User: The target is a tail fiber assembly protein.

Target sequence: MKNYIFCDQNDKYSPAVLNSFYRVADKADYEKAGTWPDKFVEVTDDEFAEFTGTAPVGKVLVSAAGKPEWIDIPAPTHDVLVSLAEQNRQSLIDSATRSISIIQLKLQAGRNLTDSEKQQLNVTLDYIDALDAIDAASAPDINWPTPPVV

Starting minibinder: FNPLQILIRVLLGAGLYGIAWYYSQLARRAEERGEEVTSEQVLSMVRKELELQGYAEEKVQRVVNAVRKAIKVEEEIARKRLERQ

Co-folded model of the target and the binder:
């Protein structure tokens, strides 16, 4: 009797949960929660340890013929790469903007900045300008500017 | 139990392969740094990402609810497993 199962698609969730492992000893608890899969294969203890452990470098877990398998990381579509680049650009801009928020407040209050604050402001604004100039449609061939050191 | 891996698997089930790829890279970076991503961080990240992608609120809520349910189930079962030891 094997102690573990692998489920390529657990339709007890909507959307389904893919490529998941379950302990047979916990079956009653999963059934009470309504999430024990309808379709699965039993796996050995060694298979469970391998596929729930750290993935080999450059590999992701997939299902092949209902069984777990490591494959090379697949490339995403271009539309997805563009969307991720847009998200990354905005996240970097937001973080950089927050890093100078106190300097902005000092300027609004009419205060003078120290030389260090002027340097920080200018470096950060140059970085934001570089981010704004990035064409996300060029993903994945984007040269991300190096964030300024604070 | 890793909430970020649960998120990845739900995203794959929803056909959101590029977003799943992105969180796979984030998971690898977090593992390399010895950082944990909490259940609350995972739920916030997925909602924000789907909203930024422009998905309808119905789809956003379905995905978030599936991730929340899967995380909650795994947390409870892990707790019960420890109680049995």
């Amino acid at each position: 009797m094997k102690n573990y199962i692998f489920c390529d698609q657990n339709d007890k969730y909507s959307p389904a949960v893919l490529n998941s492992f379950y302990r047979v000893a916990d079956k009653a608890d999963y059934e009470k929660a309504g999430t024990w899969p309808d379709k699965f294969v039993e796996v050995t203890d060694d298979e469970f340890a391998e596929f729930t452990g750290t993935a080999p470098v450059g590999k992701v877990l997939v299902s092949a013929a209902g069984k777990p398998e490591w494959i090379d990381i697949p490339a995403p579509t271009h539309d997805v790469l563009v969307s991720l680049a847009e998200q990354n650009r905005q996240s970097l801009i937001d973080s950089a903007t927050r890093s100078i928020s106190i300097i902005q407040l000092k300027l609004q209050a009419g205060r003078n900045l120290t030389d260090s604050e002027k340097q920080q402001l200018n470096v950060t604004l140059d970085y934001i300008d570089a981010l704004d100039a990035i064409d996300a449609a060029s993903a994945p061939d984007i040269n991300w500017p190096t964030p300024p050191v604070v | 139990f890793n909430p970020l891996q649960i998120l990845i698997r739900v995203l794959l089930g929803a056909g959101l392969y590029g977003i799943a790829w992105y969180y796979s890279q984030l998971a690898r970076r977090a593992e390399e740094r010895g950082e944990e991503v909490t259940s609350e961080q995972v739920l916030s990240m997925v909602r924000k990402e789907l909203e930024l992608q422009g998905y309808a609120e119905e789809k956003v809520q379905r995905v978030v609810n599936a991730v929340r349910k899967a995380i909650k189930v795994e947390e409870e079962i892990a707790r019960k497993r420890l109680e049995r030891q």

Advisor: Every structure and outcome here comes from a prediction model, with no binding measurements behind it.

User: What does the replacement W21->R do to the binder?

Advisor: It ranks about the same, so the starting design remains the current lead. In binder helix 2, W21 lies against the target's P76 and L84, whereas arginine only grazes target I73. Binder A66 meanwhile picks up target P15, which may offset the loss of the large aromatic ring.

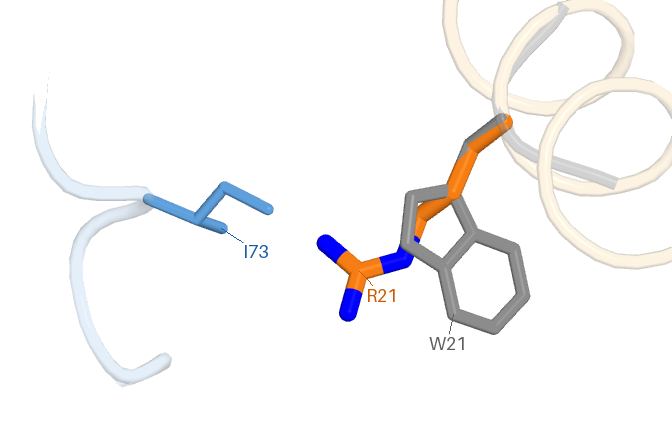
W21->R near target I73, with the old binder laid onto the new pose, the old side chain in gray, the new one in orange and target residues in blue. In every panel, a dashed line is a polar contact in that particular model; the discussion ignores those that don't recur across predictions.

User: How about G18->A?

Advisor: Predicted affinity holds level, and the lead is unchanged. Glycine and alanine alike only brush target P76 from this spot in helix 2. Elsewhere, binder Q53 gains a hydrogen bond to target Q87 and binder A66 meets target P15, without evident benefit.

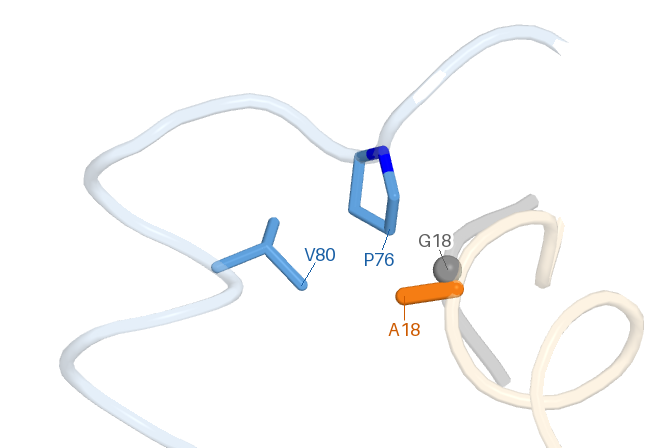
G18->A beside target P76 and V80.

User: What happens with A14->M?

Advisor: The ranking hardly moves, so alanine stays. In helix 1, A14 rests on target P15, while the longer methionine finds no lasting partner. Binder R9 and L12 lose contacts with target L18, but binder L12, I19 and R28 gain others with target V60, L84 and A55, respectively. The gains and losses may cancel.

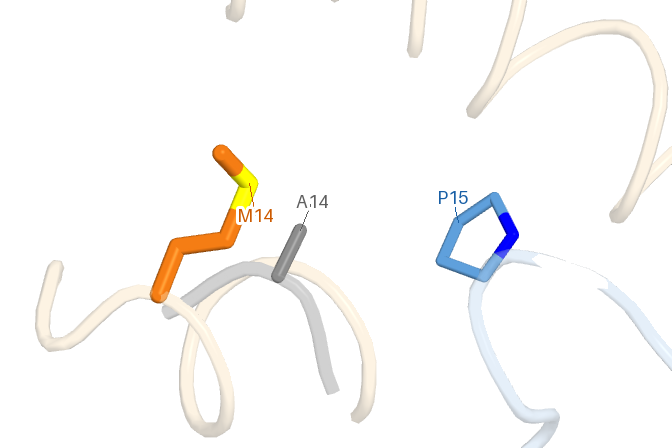
A14->M with target P15.

User: And A70->V?

Advisor: Predicted affinity rises, and this becomes the current lead. Both residues sit against target Y13 from helix 4, but the branched valine probably covers more of the aromatic ring. Other shifts may contribute: binder R28 gains a hydrogen bond to the backbone of target A55, and binder A66 reaches target P15. Binder V73 moves from target A33 to T35, and binder K80 gives up its salt bridge with target D29.

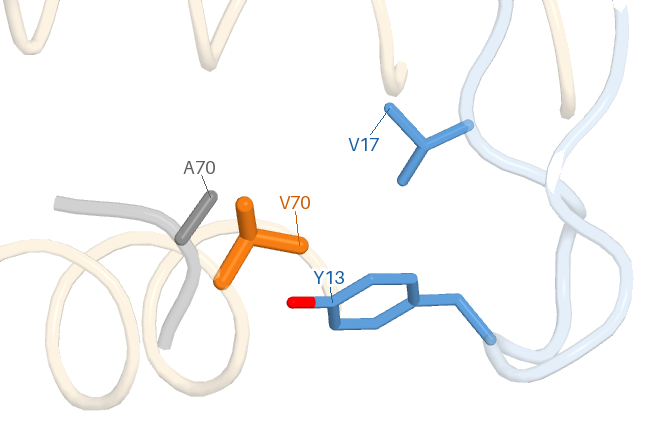
A70->V next to target Y13 and V17.

User: What does E31->H do on that lead?

Advisor: It ranks alongside the lead and is not kept. Like the glutamate in helix 2, histidine lies against target T54 and hydrogen-bonds to it. Threonine's hydroxyl is uncharged, which may be why a negative charge seems unnecessary here.

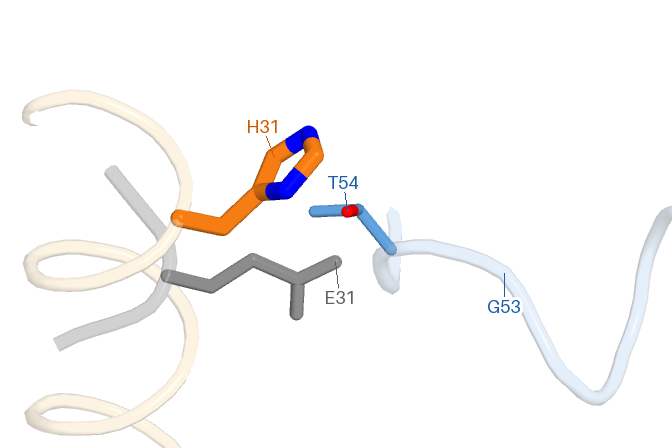
E31->H with target G53 and T54.

User: How does K80->F fare?

Advisor: It ranks far lower, so lysine stays. K80, in helix 4, only skims target D29, while phenylalanine presses against it. A bulky, rigid ring may sit poorly beside that carboxylate and disturb the fit. Consistent with this, binder R28 loses its bond to target A55, and binder V73 slips from target T35 back to A33.

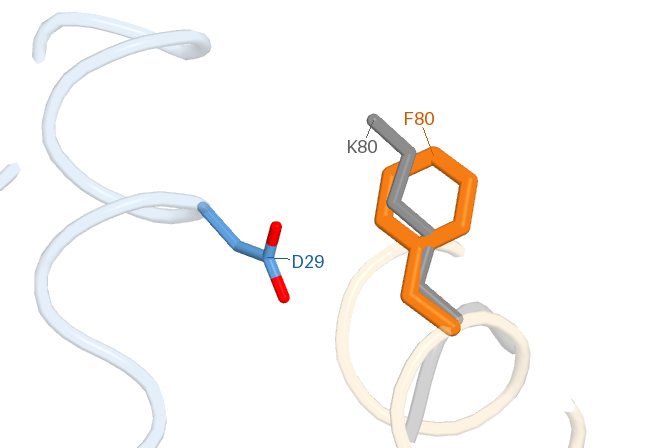
K80->F beside target D29.

User: What about V10->R?

Advisor: This replacement is expected to reduce affinity and is set aside. From helix 1, valine lightly touches target P15 and V17, and arginine just as lightly touches P15 and A16. That nonpolar loop stretch offers little to a charged group. Binder R9 also loses its hydrogen bond to the backbone of target N19, which may outweigh a new contact between binder L12 and target V60.

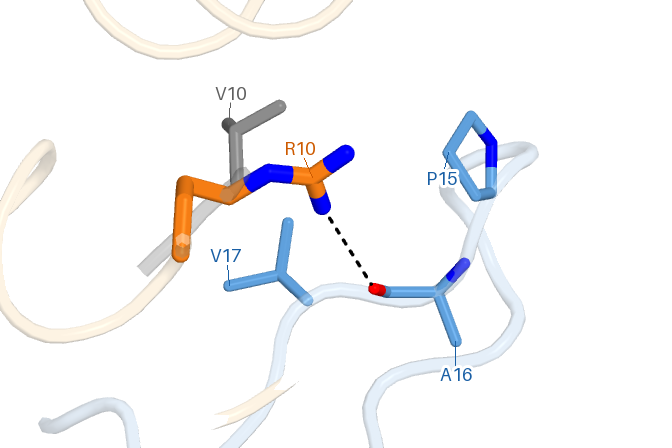
V10->R near target P15, A16 and V17.

User: What is the effect of R28->K?

Advisor: Predicted affinity falls sharply, and arginine is retained. From helix 2, R28 hydrogen-bonds to the backbone of target A55, P56 and K59, whereas lysine simply leans on target V57. Both are positive, so the difference probably lies in arginine's reach and its broad, flat guanidinium group, which can engage several backbone carbonyls at once.

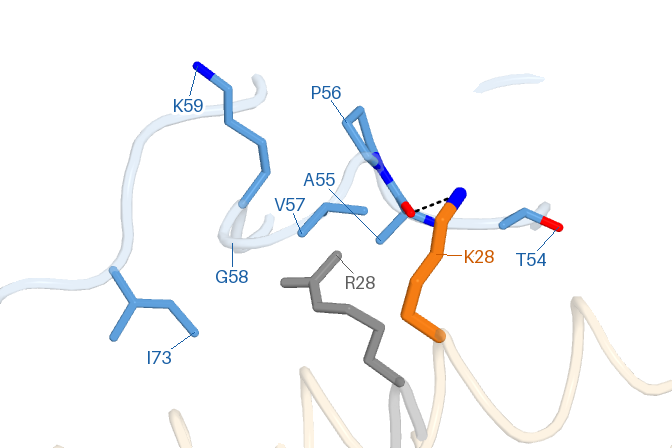
R28->K by target T54 through K59 and I73.

User: And if the step is I77->S?

Advisor: The design ranks much lower, and the lead stands. I77, in helix 4, nestles against target D26, D29 and Y30. With serine, the model cannot place the binder reliably, so there are no new contacts to interpret. A small polar group presumably leaves bare the surface that isoleucine covers, especially the tyrosine ring.

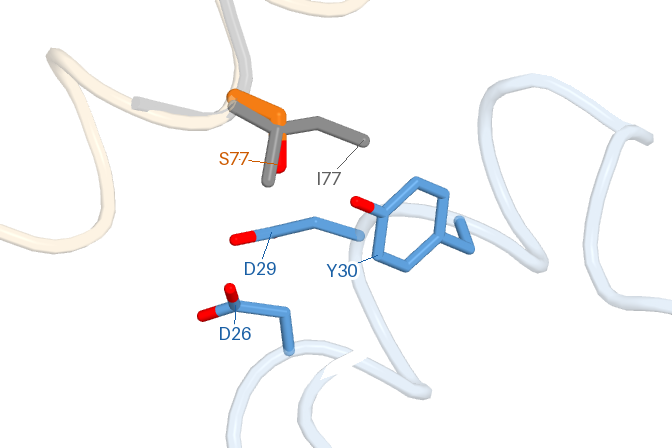
I77->S with target D26, D29 and Y30, the variant laid onto the earlier design's pose.

User: What comes of R84->Q?

Advisor: Predicted affinity falls, so R84 stays. At the end of helix 4, it forms salt bridges with target D26 and D29, while the shorter, neutral glutamine holds no stable contact. Binder K80 regains its bridge to target D29 and binder V73 trades target T35 for A33, but these apparently cannot make up for the arginine.

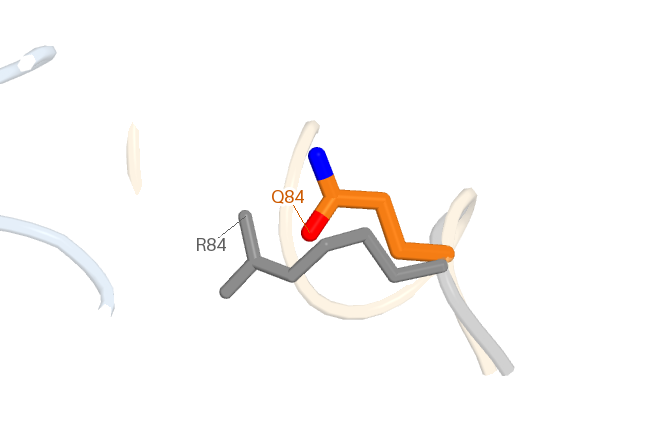
R84->Q, with the old binder laid onto the new pose and no target residue near enough to draw.

User: How does L12->M do?

Advisor: It ranks higher and joins V70 in the current lead. In helix 1, leucine and methionine both lie against target L18, and binder R28 actually loses its bond to target A55, so the contacts do not explain the gain. The flexible, unbranched methionine may simply mold better to the target's leucine.

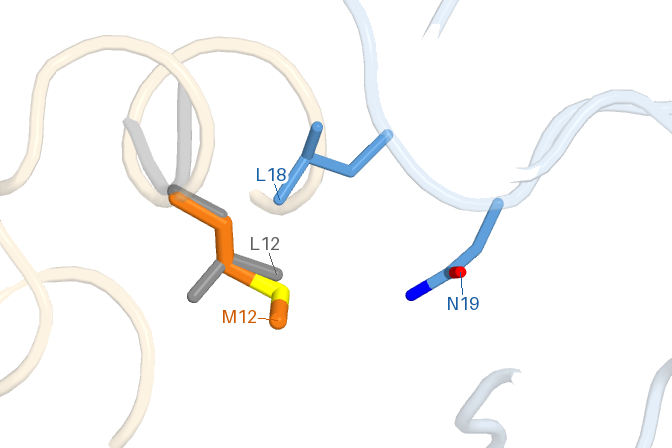
L12->M near target L18 and N19, with the old binder laid onto the new pose.

User: What does R9->N do from there?

Advisor: It is expected to reduce affinity and is not carried forward. R9, in helix 1, hydrogen-bonds to the backbone of target N19, while asparagine only grazes target V17 through S20. Asparagine can form hydrogen bonds too, but is probably too short to make this one.

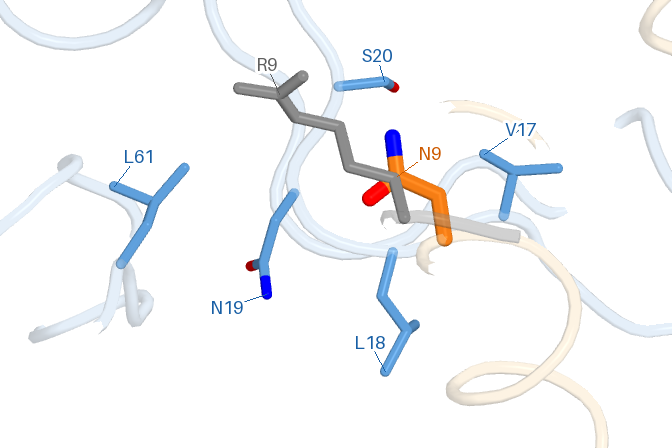
R9->N with target V17, L18, N19, S20 and L61.

User: And A14->S?

Advisor: Serine ranks lower, leaving the lead as it is. Alanine's snug contact with target P15 dwindles to a light touch, although binder L52 gains a contact with target Q87. Methionine also loses P15 yet ranks level, so the cost may come from serine's polar hydroxyl in a nonpolar spot, or from its weaker preference for helices.

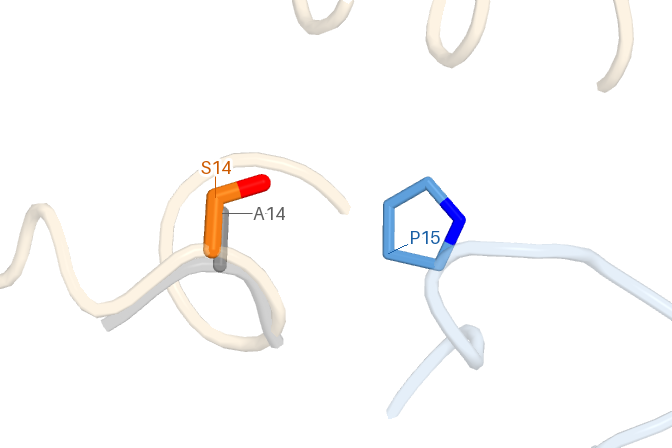
A14->S beside target P15, with the old binder laid onto the new pose.

User: What about K80->L?

Advisor: Predicted affinity is essentially unchanged, and lysine remains. In this lead K80 rests against target D29, and leucine does likewise. The positive charge therefore seems dispensable, which suggests that phenylalanine's penalty comes from its size or shape.

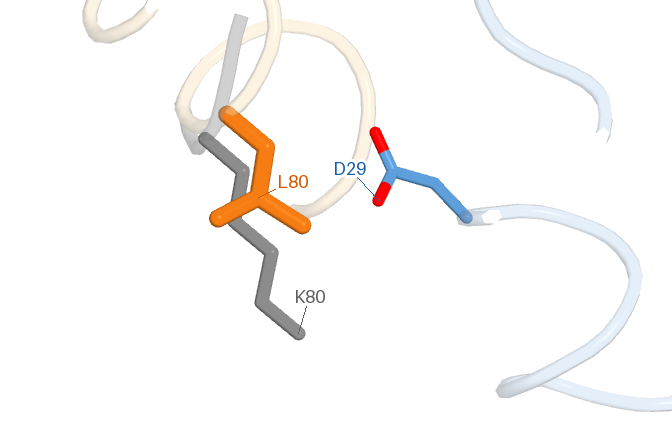
K80->L by target D29, with the old binder laid onto the new pose.

User: What happens with W21->Y?

Advisor: This step is expected to enhance affinity and gives a new current lead. Tryptophan here contacts target P76, whereas tyrosine settles against target V60, I73 and P74. The smaller ring may fit that hydrophobic patch better than tryptophan or charged arginine can. Additional contacts may help: binder R9 forms a backbone-to-backbone hydrogen bond with target L18, and in helix 3, binder E49 hydrogen-bonds to target Q87 while binder L52 lies against it.

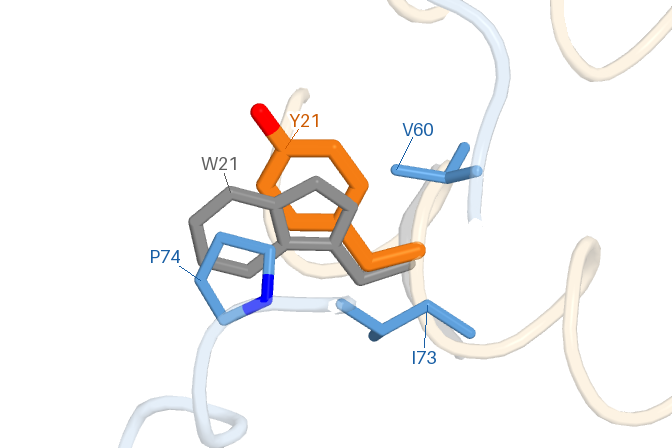
W21->Y with target V60, I73 and P74, the old binder laid onto the new pose.

User: How does Q5->R turn out?

Advisor: Predicted affinity falls steeply, so glutamine stays. Q5, early in helix 1, has no persistent target contact, while arginine hydrogen-bonds to the backbone of target T52 and G53. However, binder R9 loses its packing on target L18 and its hydrogen bonds to L18 and N19. The new attachment may pull the helix away from a more valuable one.

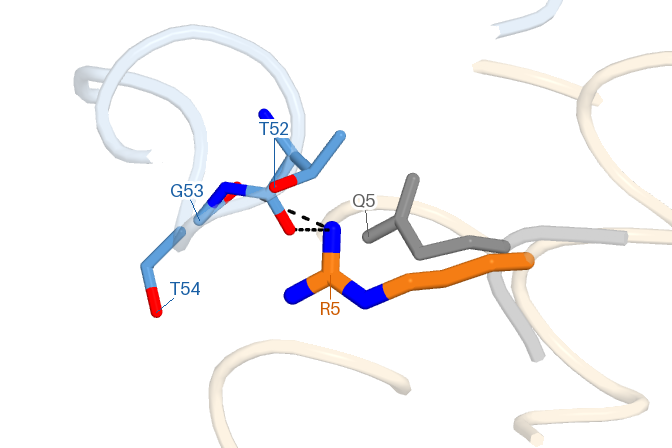
Q5->R near target T52, G53 and T54.

User: And Q53->H?

Advisor: It ranks about even with the lead and is not adopted. In helix 3, glutamine hydrogen-bonds to target S83, while histidine merely brushes target D79, V80 and S83. That bond apparently adds little, perhaps because water can satisfy the same groups.

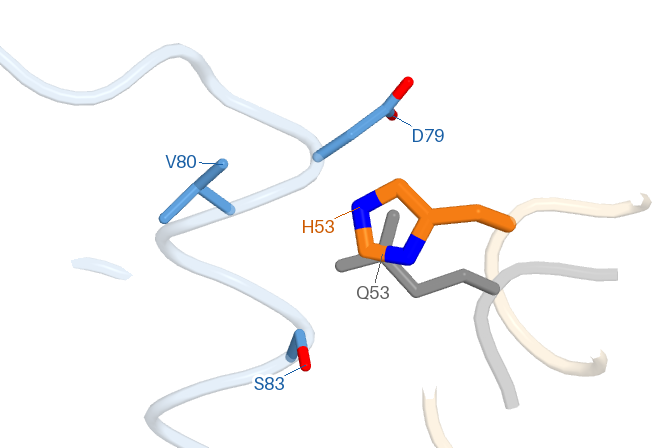
Q53->H with target D79, V80 and S83.

User: Which design is best overall?

Advisor: The one carrying L12->M + W21->Y + A70->V. It ranks far higher than the start, and its predicted interface is confident.

Final sequence: FNPLQILIRVLMGAGLYGIAYYYSQLARRAEERGEEVTSEQVLSMVRKELELQGYAEEKVQRVVNAVRKVIKVEEEIARKRLERQ

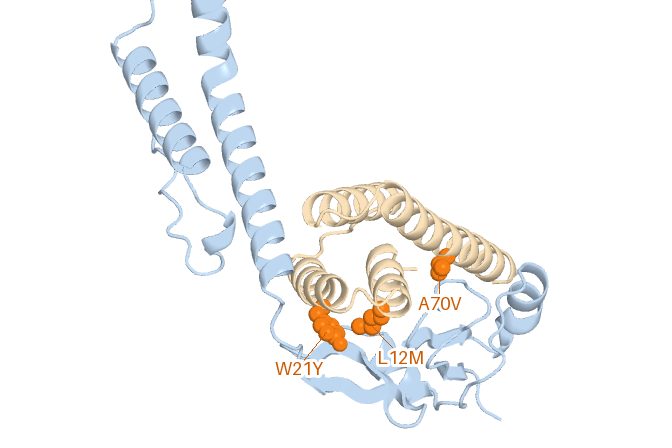
The final complex, with the target in pale blue, the binder in pale orange and the side chains that differ from the start as orange spheres.

User: What does this target want from a binder?

Advisor: The predictions favor well-fitted, largely nonpolar side chains on its hydrophobic patches: binder M12 on target L18, A14 on target P15, Y21 on target V60, I73 and P74, and V70 on target Y13. Binder I77, against target D26, D29 and Y30, appears especially important.

They also favor arginine at binder positions 9, 28 and 84. R9 holds target L18 and N19, and R84 pairs with target D26 and D29, with binder R81 also bridging to D26. R28 matters even though its hydrogen bonds vary between models, and in the final design it rests on target V57.

Binder positions 18, 31 and 53 tolerate the alternatives tried, and position 80 accepts leucine. The predictions argue against shortening those key arginines, putting serine at 14 or 77, placing phenylalanine at 80, or adding arginine at 5 or 10, where it appears to loosen R9's hold on the target.